# Building a minibinder against a DUF6702 family protein

The target is a DUF6702 family protein from *Reichenbachiella* sp., and the binder is a 75-residue minibinder.

Target sequence: MNLKVLFVLIGCIWGQHALGHELNFGLFDLYEKENLFYMEIRLDKVNTLKAIGIDDYSQNIQSLQCELTEYLNENIELQINKMKTWLKYTEISSTEEVVVILAKVIVPHQPVSEIQIRNTILLSEVDTQTNIIKTYFHERNRSFRLNADRTSTLIKY

Starting binder sequence: NDDDDDSSDLQFLILLIKFLKVMIKFKNSGITNKDSKEYIKYKQEIKMYASAIYFQRNGGDGDDDDEFDFDFFFL

The two are predicted to dock like this:
């Protein structure tokens, strides 16, 4: 047997094992568009379903909108310029492994001077969960890591 | 004991494998319609893995200009 063929077969076997592994990252993009604020959320699908108490992973994610939005509201607190915000979830979908949520951030629109966020999403399900906050304001792309050791941050501009 | 280094390395490898797998699957799918739900789903999943890989390498808070250009890569 050719050694190159054996190496490819070993790589394929490892690839299959990685396919079922859940991710310990969450992405939270916070941006503005047309004088409105938005947050786009991407989470590991299996861990999210576990967090909202769903054992049947074949369930359509749109049918779980109430459970998911309740979970998101309990675990995300956002202030912009010291004003408390409300998240209105306008889109909930999923890929094979990722839940994608789009939220409109309800708050008076003004130039961002600071952002305060508390984020505890999936921290109870995954010890090593890391929630990455990415901000896109003032032509700057910034990222902030939140986890069990630091669940909140204050971002100043 | 520094378990976060070992767990971080394993998670990085898993992310790379997932990223490569989904990129190969997307290229083999032949999907070219950028407005289709299938195209958008691949884009979202690939961007999640790409962002997580970048953060794994360049962790910590800060400015960042590394947006993975999905549209350029799959021209």
């Amino acid at each position: 047997m050719n050694l190159k063929v054996l190496f490819v077969l070993i790589g394929c076997i490892w690839g299959q094992h990685a396919l079922g592994h859940e991710l310990n990252f969450g992405l939270f993009d916070l941006y503005e568009k047309e004088n409105l604020f938005y947050m786009e959320i991407r989470l590991d699908k299996v861990n999210t379903l576990k967090a909202i108490g769903i054992d049947d992973y074949s369930q359509n994610i749109q049918s779980l909108q109430c459970e998911l939005t309740e979970y998101l509201n309990e675990n995300i607190e956002l202030q912009i310029n010291k004003m408390k915000t409300w998240l209105k979830y306008t889109e909930i979908s999923s890929t094979e492994e990722v839940v994608v949520i789009l939220a409109k951030v309800i708050v008076p629109h003004q130039p961002v001077s600071e952002i305060q966020i508390r984020n505890t999403i999936l921290l109870s399900e995954v010890d090593t969960q890391t929630n990455i906050i990415k901000t896109y304001f003032h032509e700057r792309n910034r990222s902030f890591r939140l986890n069990a050791d630091r669940t909140s941050t204050l971002i100043k501009y | 004991n520094d378990d976060d280094d070992d767990s971080s390395d394993l998670q990085f490898l898993i992310l790379l494998i997932k990223f490569l797998k989904v990129m190969i699957k997307f290229k083999n799918s032949g999907i070219t319609n950028k407005d289709s739900k299938e195209y958008i789903k691949y884009k979202q999943e690939i961007k999640m893995y790409a962002s997580a890989i970048y953060f794994q390498r360049n962790g910590g808070d800060g400015d960042d200009d590394d947006e993975f250009d999905f549209d350029f890569f799959f021209l």

The structures of the complex and the outcome of every trial are computed from models, not measured in the laboratory.

The site on the target has three neighborhoods. A greasy patch runs over L23, F25, L27, L43 and V98, with R42 at its side. Next to it, T95, E96 and E97 form a polar, acidic loop. Further along, K134, R140, R142, R145 and R150 make a strongly basic region. The starting binder meets the site with two helices, followed by a loop rich in aspartate. Helix 1 lies near the target's H21 to N24 loop, helix 2 covers the greasy patch, and the acidic loop faces the basic region.

Each trial below changes the reference, meaning the best design so far.

## Helix 1 and the H21 to N24 loop

Trial 1 is I14L, in helix 1 of the binder. It is computed to be neutral, and the reference stays as it was. I14 rests against the target's H21, and L14 does the same. The two side chains are equally greasy and similar in size, which probably explains why so little changes.

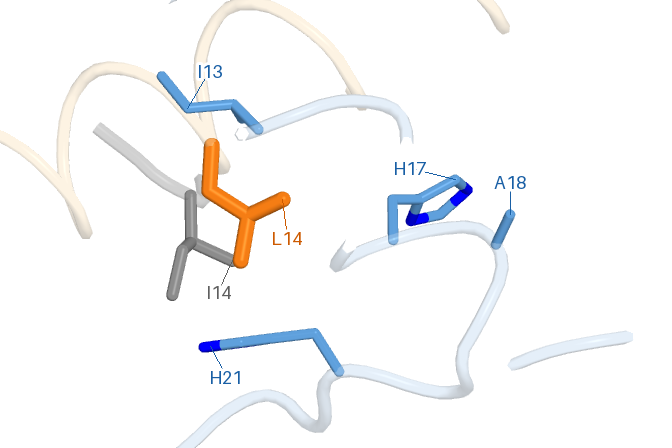
Close-up of I14L, with the old side chain in gray, the new one in orange and target residues I13, H17, A18 and H21 in blue. Here and below, any dashes link polar atoms that lie close in one sampled model; some don't hold up in repeat predictions, and the text doesn't count them.

Trial 2 joins two edits, Q11R + K41T, one in each helix. Together they are expected neither to help nor to hurt, so neither is kept. Q11 hydrogen-bonds to the target's N24 and lies against it, while R11 only grazes that residue. At the other site, T41 stays against T95 just as K41 did. The lost N24 contact seems to cost little here, though a paired trial cannot show what each edit does alone.

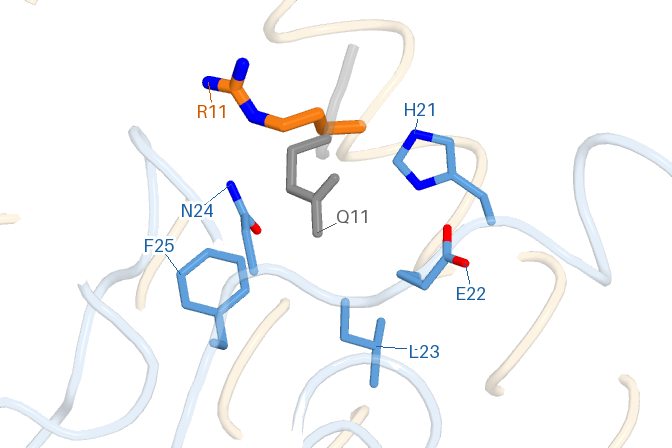
Close-up of Q11R, with target residues H21, E22, L23, N24 and F25.

## The acidic loop and the middle of helix 2

Trial 3 is D61W, in the loop after helix 2. It is computed to be unfavorable, and the reference is unchanged. D61 sits against the target's F144, forms a salt bridge with R150 and hydrogen-bonds to the backbone of R145. The model does not place W61 reliably, so its new contacts cannot be read. A likely reason for the loss is bulk: tryptophan is far larger than aspartate.

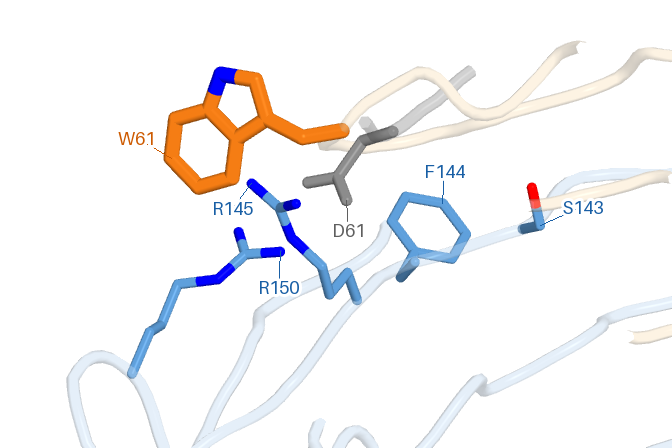
Close-up of D61W, with the variant laid onto the earlier design's pose and target residues S143, F144, R145 and R150 shown.

Trial 4 is M48E, in the middle of helix 2. It is expected to hurt badly, and M48 stays. This methionine touches the target's L23, L27, R42, L43 and V98, the heart of the greasy patch. E48 has no reliable position in the model. The probable problem is a negative charge placed among greasy side chains, with nearby R42 not enough to make up for it.

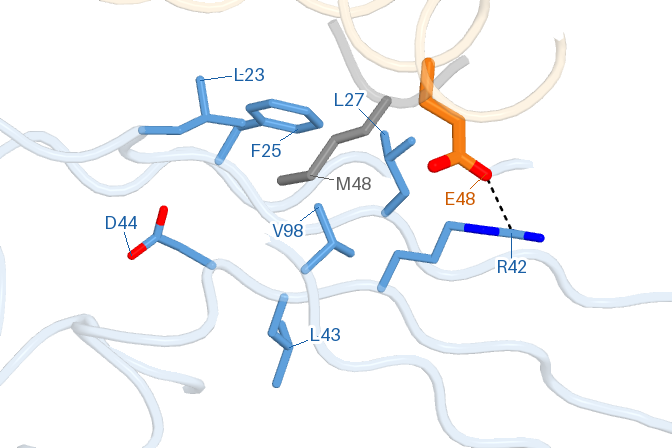
Close-up of M48E, with target residues L23, F25, L27, R42, L43, D44 and V98.

Trial 5 is E45L, one helical turn before M48. It is computed to be unfavorable and is dropped. On paper the edit looks reasonable, since E45 lies near the target's E97 and the two negative charges should repel. L45, however, is not confidently placed. The surroundings, T95, E96 and E97, are polar, so a greasy side chain may simply gain little there.

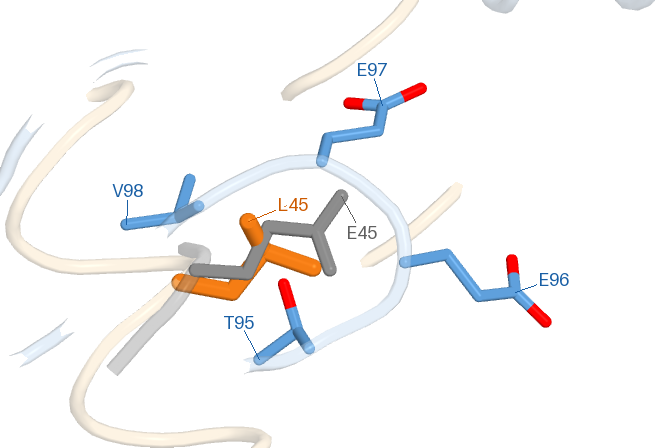
Close-up of E45L, with target residues T95, E96, E97 and V98.

## The N-terminal tail and the end of helix 2

Trial 6 combines S7H, in the tail before helix 1, with I14M. The pair is computed to be neutral, and the reference stands. S7 has only a glancing contact with the target's T128, and H7 has no steady one. M14 leaves H21 and lies against L19 instead. One greasy side chain has again replaced another at position 14, which may be why the prediction hardly moves.

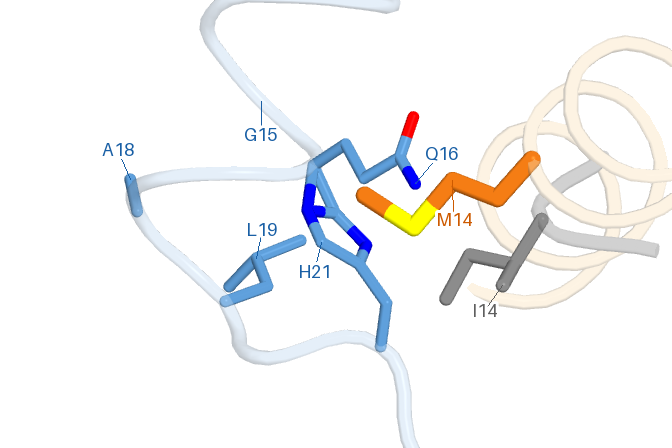
Close-up of I14M, with target residues G15, Q16, A18, L19 and H21.

Trial 7 pairs D5S, in the tail, with Q56I, at the end of helix 2. Together they are expected to help, and both are carried forward into a new reference. Residue 5 has no steady contact with the target before or after. Q56 only skims the target's F25, whereas I56 lies firmly against it. Q11 also gains contact with L23, although Y49 loses its hydrogen bond to E97. A greasy side chain beside F25 is a plausible source of the gain, but no trial separates Q56I from D5S.

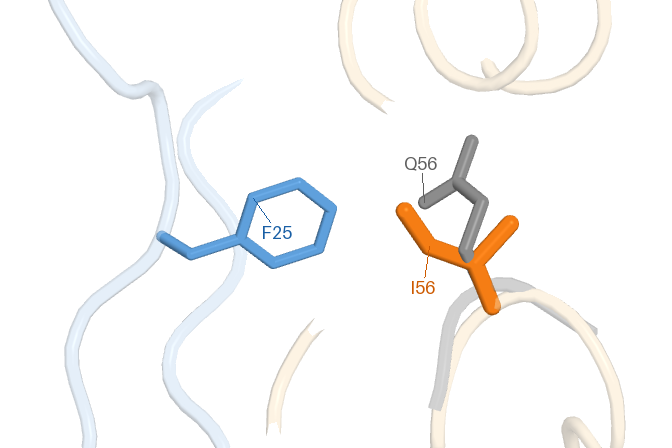
Close-up of Q56I, with target residue F25.

Trial 8 is S51N, in helix 2 and facing the target's L27. It is computed to be unfavorable, and S51 remains. N51 still touches L27 and reaches K134 as well, so the contacts at this position do not explain the result. Asparagine is larger than serine, and the extra polar bulk may fit poorly beside a leucine.

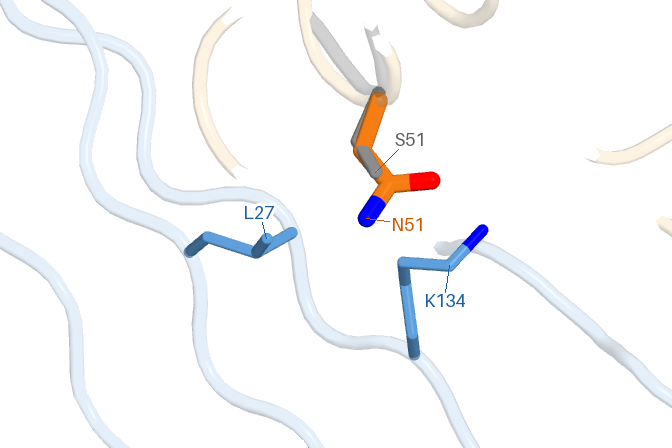
Close-up of S51N, with target residues L27 and K134.

Trial 9 is S7A, back in the tail. It is expected to make no real difference, and S7 is kept. S7 lightly brushes the target's N24 and T128, and A7 has no steady contact. With so little contact to begin with, there was probably little to lose.

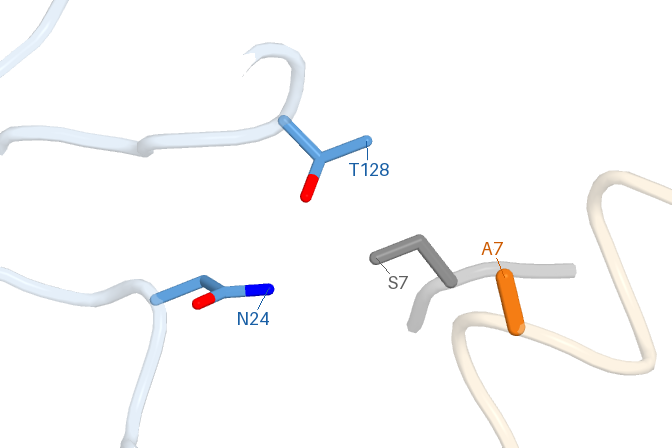
Close-up of S7A, with target residues N24 and T128.

## Y49 and the loop beyond it

Trial 10 is Y49M, in helix 2 next to M48. It is expected to hurt badly, so the tyrosine stays. Y49 lies against the target's L23, while M49 makes only faint contact with L23 and E97. Q11 loses its contacts with E22, L23 and N24 too. Methionine is greasy but has no aromatic ring, and the loss of that ring is a likely part of the cost.

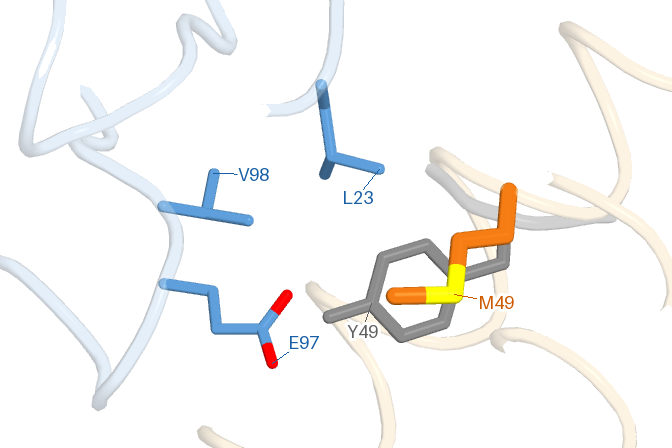
Close-up of Y49M, with target residues L23, E97 and V98.

Trial 11 is D64H, in the acidic loop. It is computed to be neutral and is not adopted. D64 pairs backbone to backbone with the target's N141, and its side chain hydrogen-bonds to S143. H64 keeps the backbone pairing and still touches N141, R142 and S143. The surviving backbone link may be why the change of side chain matters so little.

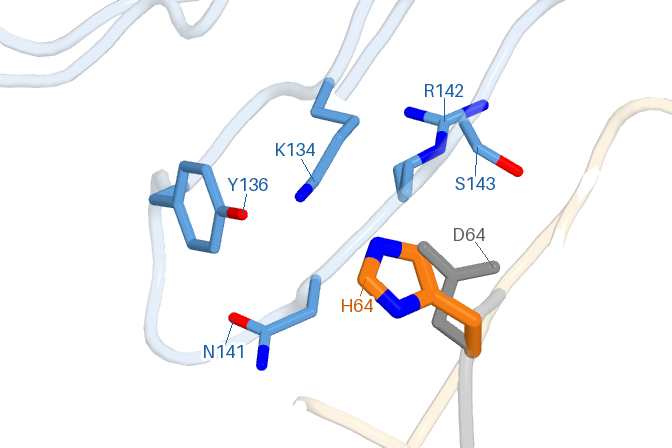
Close-up of D64H, with target residues K134, Y136, N141, R142 and S143.

## Both helices and the loop, revisited

Trial 12 is M48L, at the center of the greasy patch. It is expected neither to help nor to hurt, and M48 is retained. In the current reference M48 touches the target's R42, L43 and V98; L48 keeps R42 and V98 but gives up L43. Leucine is as uncharged and greasy as methionine, which fits the contrast with M48E.

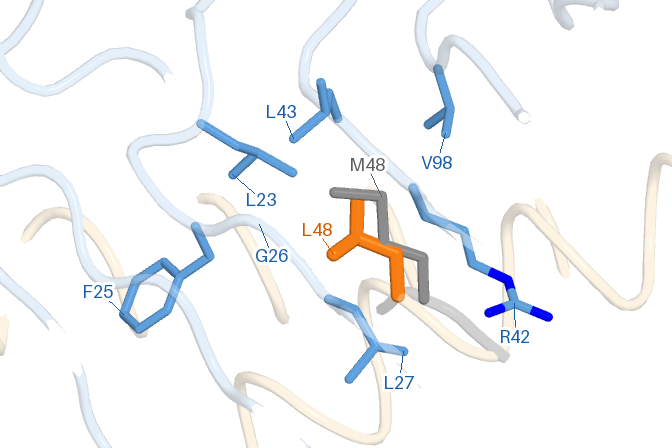
Close-up of M48L, with target residues L23, F25, G26, L27, R42, L43 and V98.

Trial 13 is Q11Y, in helix 1. It is computed to be unfavorable, and Q11 stays. Q11 hydrogen-bonds to the backbone of the target's E22 and N24 and touches L23, N24 and F25. Y11 keeps a hydrogen bond to N24 and gains H21, but loses L23 and F25. L15 also drops its contact with L23. The rigid, bulky ring may suit this spot poorly, though the mixed contacts do not settle the matter.

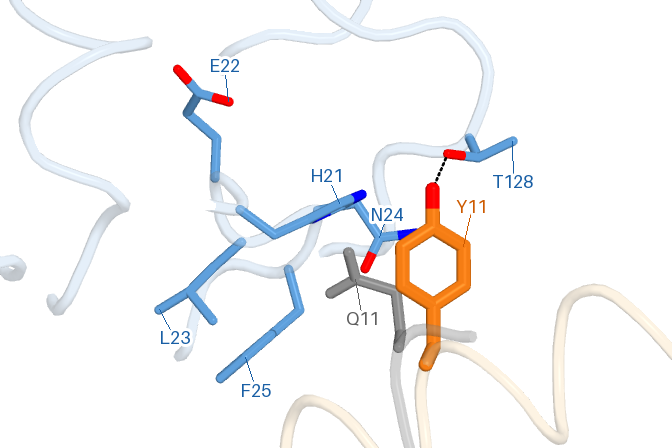
Close-up of Q11Y, with target residues H21, E22, L23, N24, F25 and T128.

Trial 14 is D61S, at the loop position tested earlier with tryptophan. It is computed to be neutral, and D61 is kept. S61 still touches the target's F144 but loses both the salt bridge with R150 and the hydrogen bond to the backbone of R145. Meanwhile, D63 picks up a salt bridge with R142. In a loop this rich in aspartate, a neighbor may cover for one missing charge.

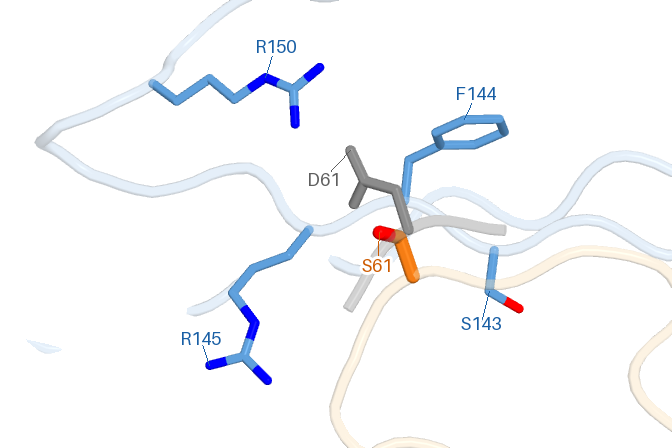
Close-up of D61S, with target residues S143, F144, R145 and R150.

Trial 15 is Y49N, a second edit at the helix 2 tyrosine. It is expected to hurt badly, and Y49 remains in the reference. The contact with the target's L23 has no dependable replacement, because the model does not place N49 with confidence. Asparagine is small and polar, and like methionine it lacks the aromatic ring.

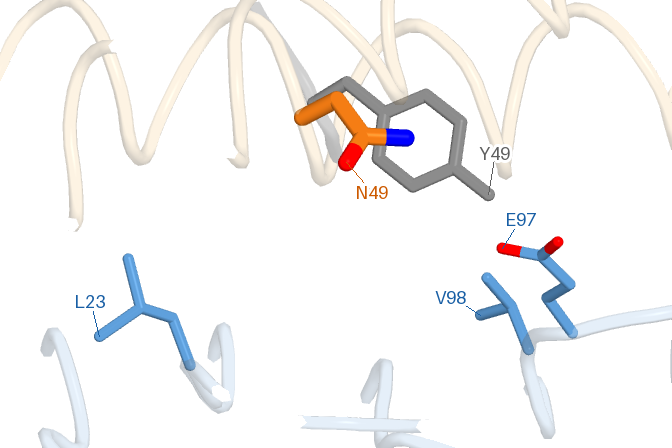
Close-up of Y49N, with target residues L23, E97 and V98.

Trial 16 is D63Y, in the acidic loop. It is computed to be favorable, and Y63 joins the reference. This is not obvious from the side chain itself: D63 forms a salt bridge with the target's R140, while Y63 only lightly touches N141, R142 and S143. Elsewhere, the backbone of G60 gains hydrogen bonds to S143 and R145, and Y49 regains its bond to E97. M48 and S51 each lose a greasy contact. These shifts accompany the gain, but they do not show what causes it.

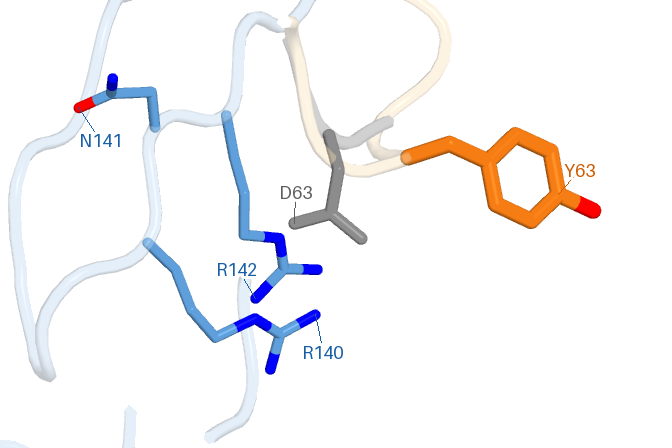
Close-up of D63Y, with target residues R140, N141 and R142.

Trial 17 is K47Y, in helix 2 beside M48. It is expected to help, and Y47 is carried forward. K47 forms a salt bridge with the target's D29 but also sits near R42, which has the same charge. Y47 touches L27, D29 and R42 and hydrogen-bonds to D29 and K134. M48 and S51 recover their contacts with L43 and L27, while Q11 loses several of its own. Removing a positive charge from beside R42, and adding a ring that can both cover and hydrogen-bond, is a reasonable explanation.

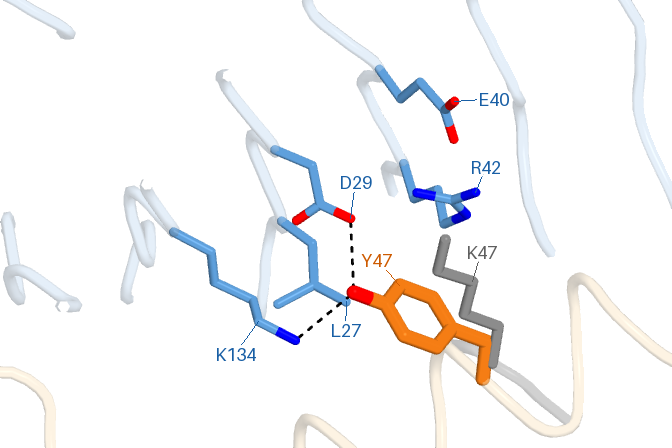
Close-up of K47Y, with target residues L27, D29, E40, R42 and K134.

The design from trial 17 is the overall best. It carries D5S, Q56I, D63Y and K47Y, and is predicted to be a large improvement on the starting binder.

Final binder sequence: NDDDSDSSDLQFLILLIKFLKVMIKFKNSGITNKDSKEYIKYKQEIYMYASAIYFIRNGGDGYDDDEFDFDFFFL

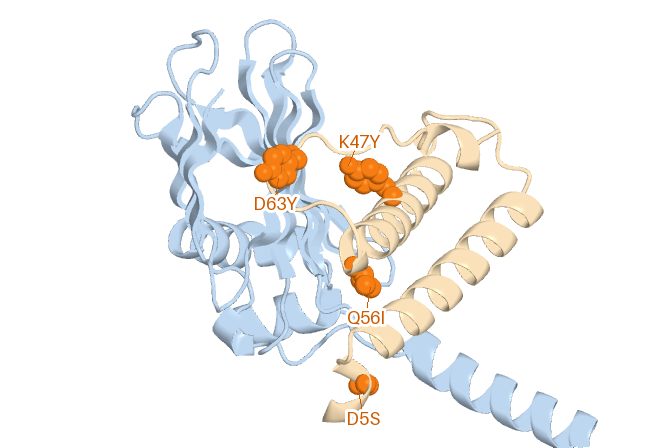
The whole final complex, with the target in pale blue, the binder in pale orange and the side chains that differ from the start as orange spheres.

## What this target wants from a binder

The predictions favor a helix 2 that covers the greasy patch closely. Position 48 needs an uncharged, greasy side chain: methionine and leucine come out level, while glutamate is heavily penalized. Position 49 is best left as tyrosine, since both methionine and asparagine are predicted to be very costly. Tyrosine also does well at 47, where it meets L27, D29, R42 and K134 without adding positive charge near the arginine. Isoleucine at 56 is a promising partner for F25, with the caveat that it was tested only alongside D5S.

The edges of this helix call for restraint. Glutamate is preferred to leucine at 45, and in the final model it hydrogen-bonds to T95 and to the backbone of E96. Serine is preferred to asparagine at 51.

Helix 1 seems more forgiving. Position 14 accepts several greasy side chains, although methionine was tried only together with S7H. Glutamine remains a sensible choice at 11, where tyrosine is predicted to hurt.

In the loop, acidic side chains and backbone hydrogen bonds both meet the target's basic region, and no single aspartate tested looks essential. Serine is tolerated at 61 and histidine at 64, and tyrosine is favored at 63, for reasons the contacts leave open. In the final model, D64 forms the salt bridge with R140 that D63 once made. The predictions advise against tryptophan at 61, charge in the greasy patch, and any loss of the ring at 49.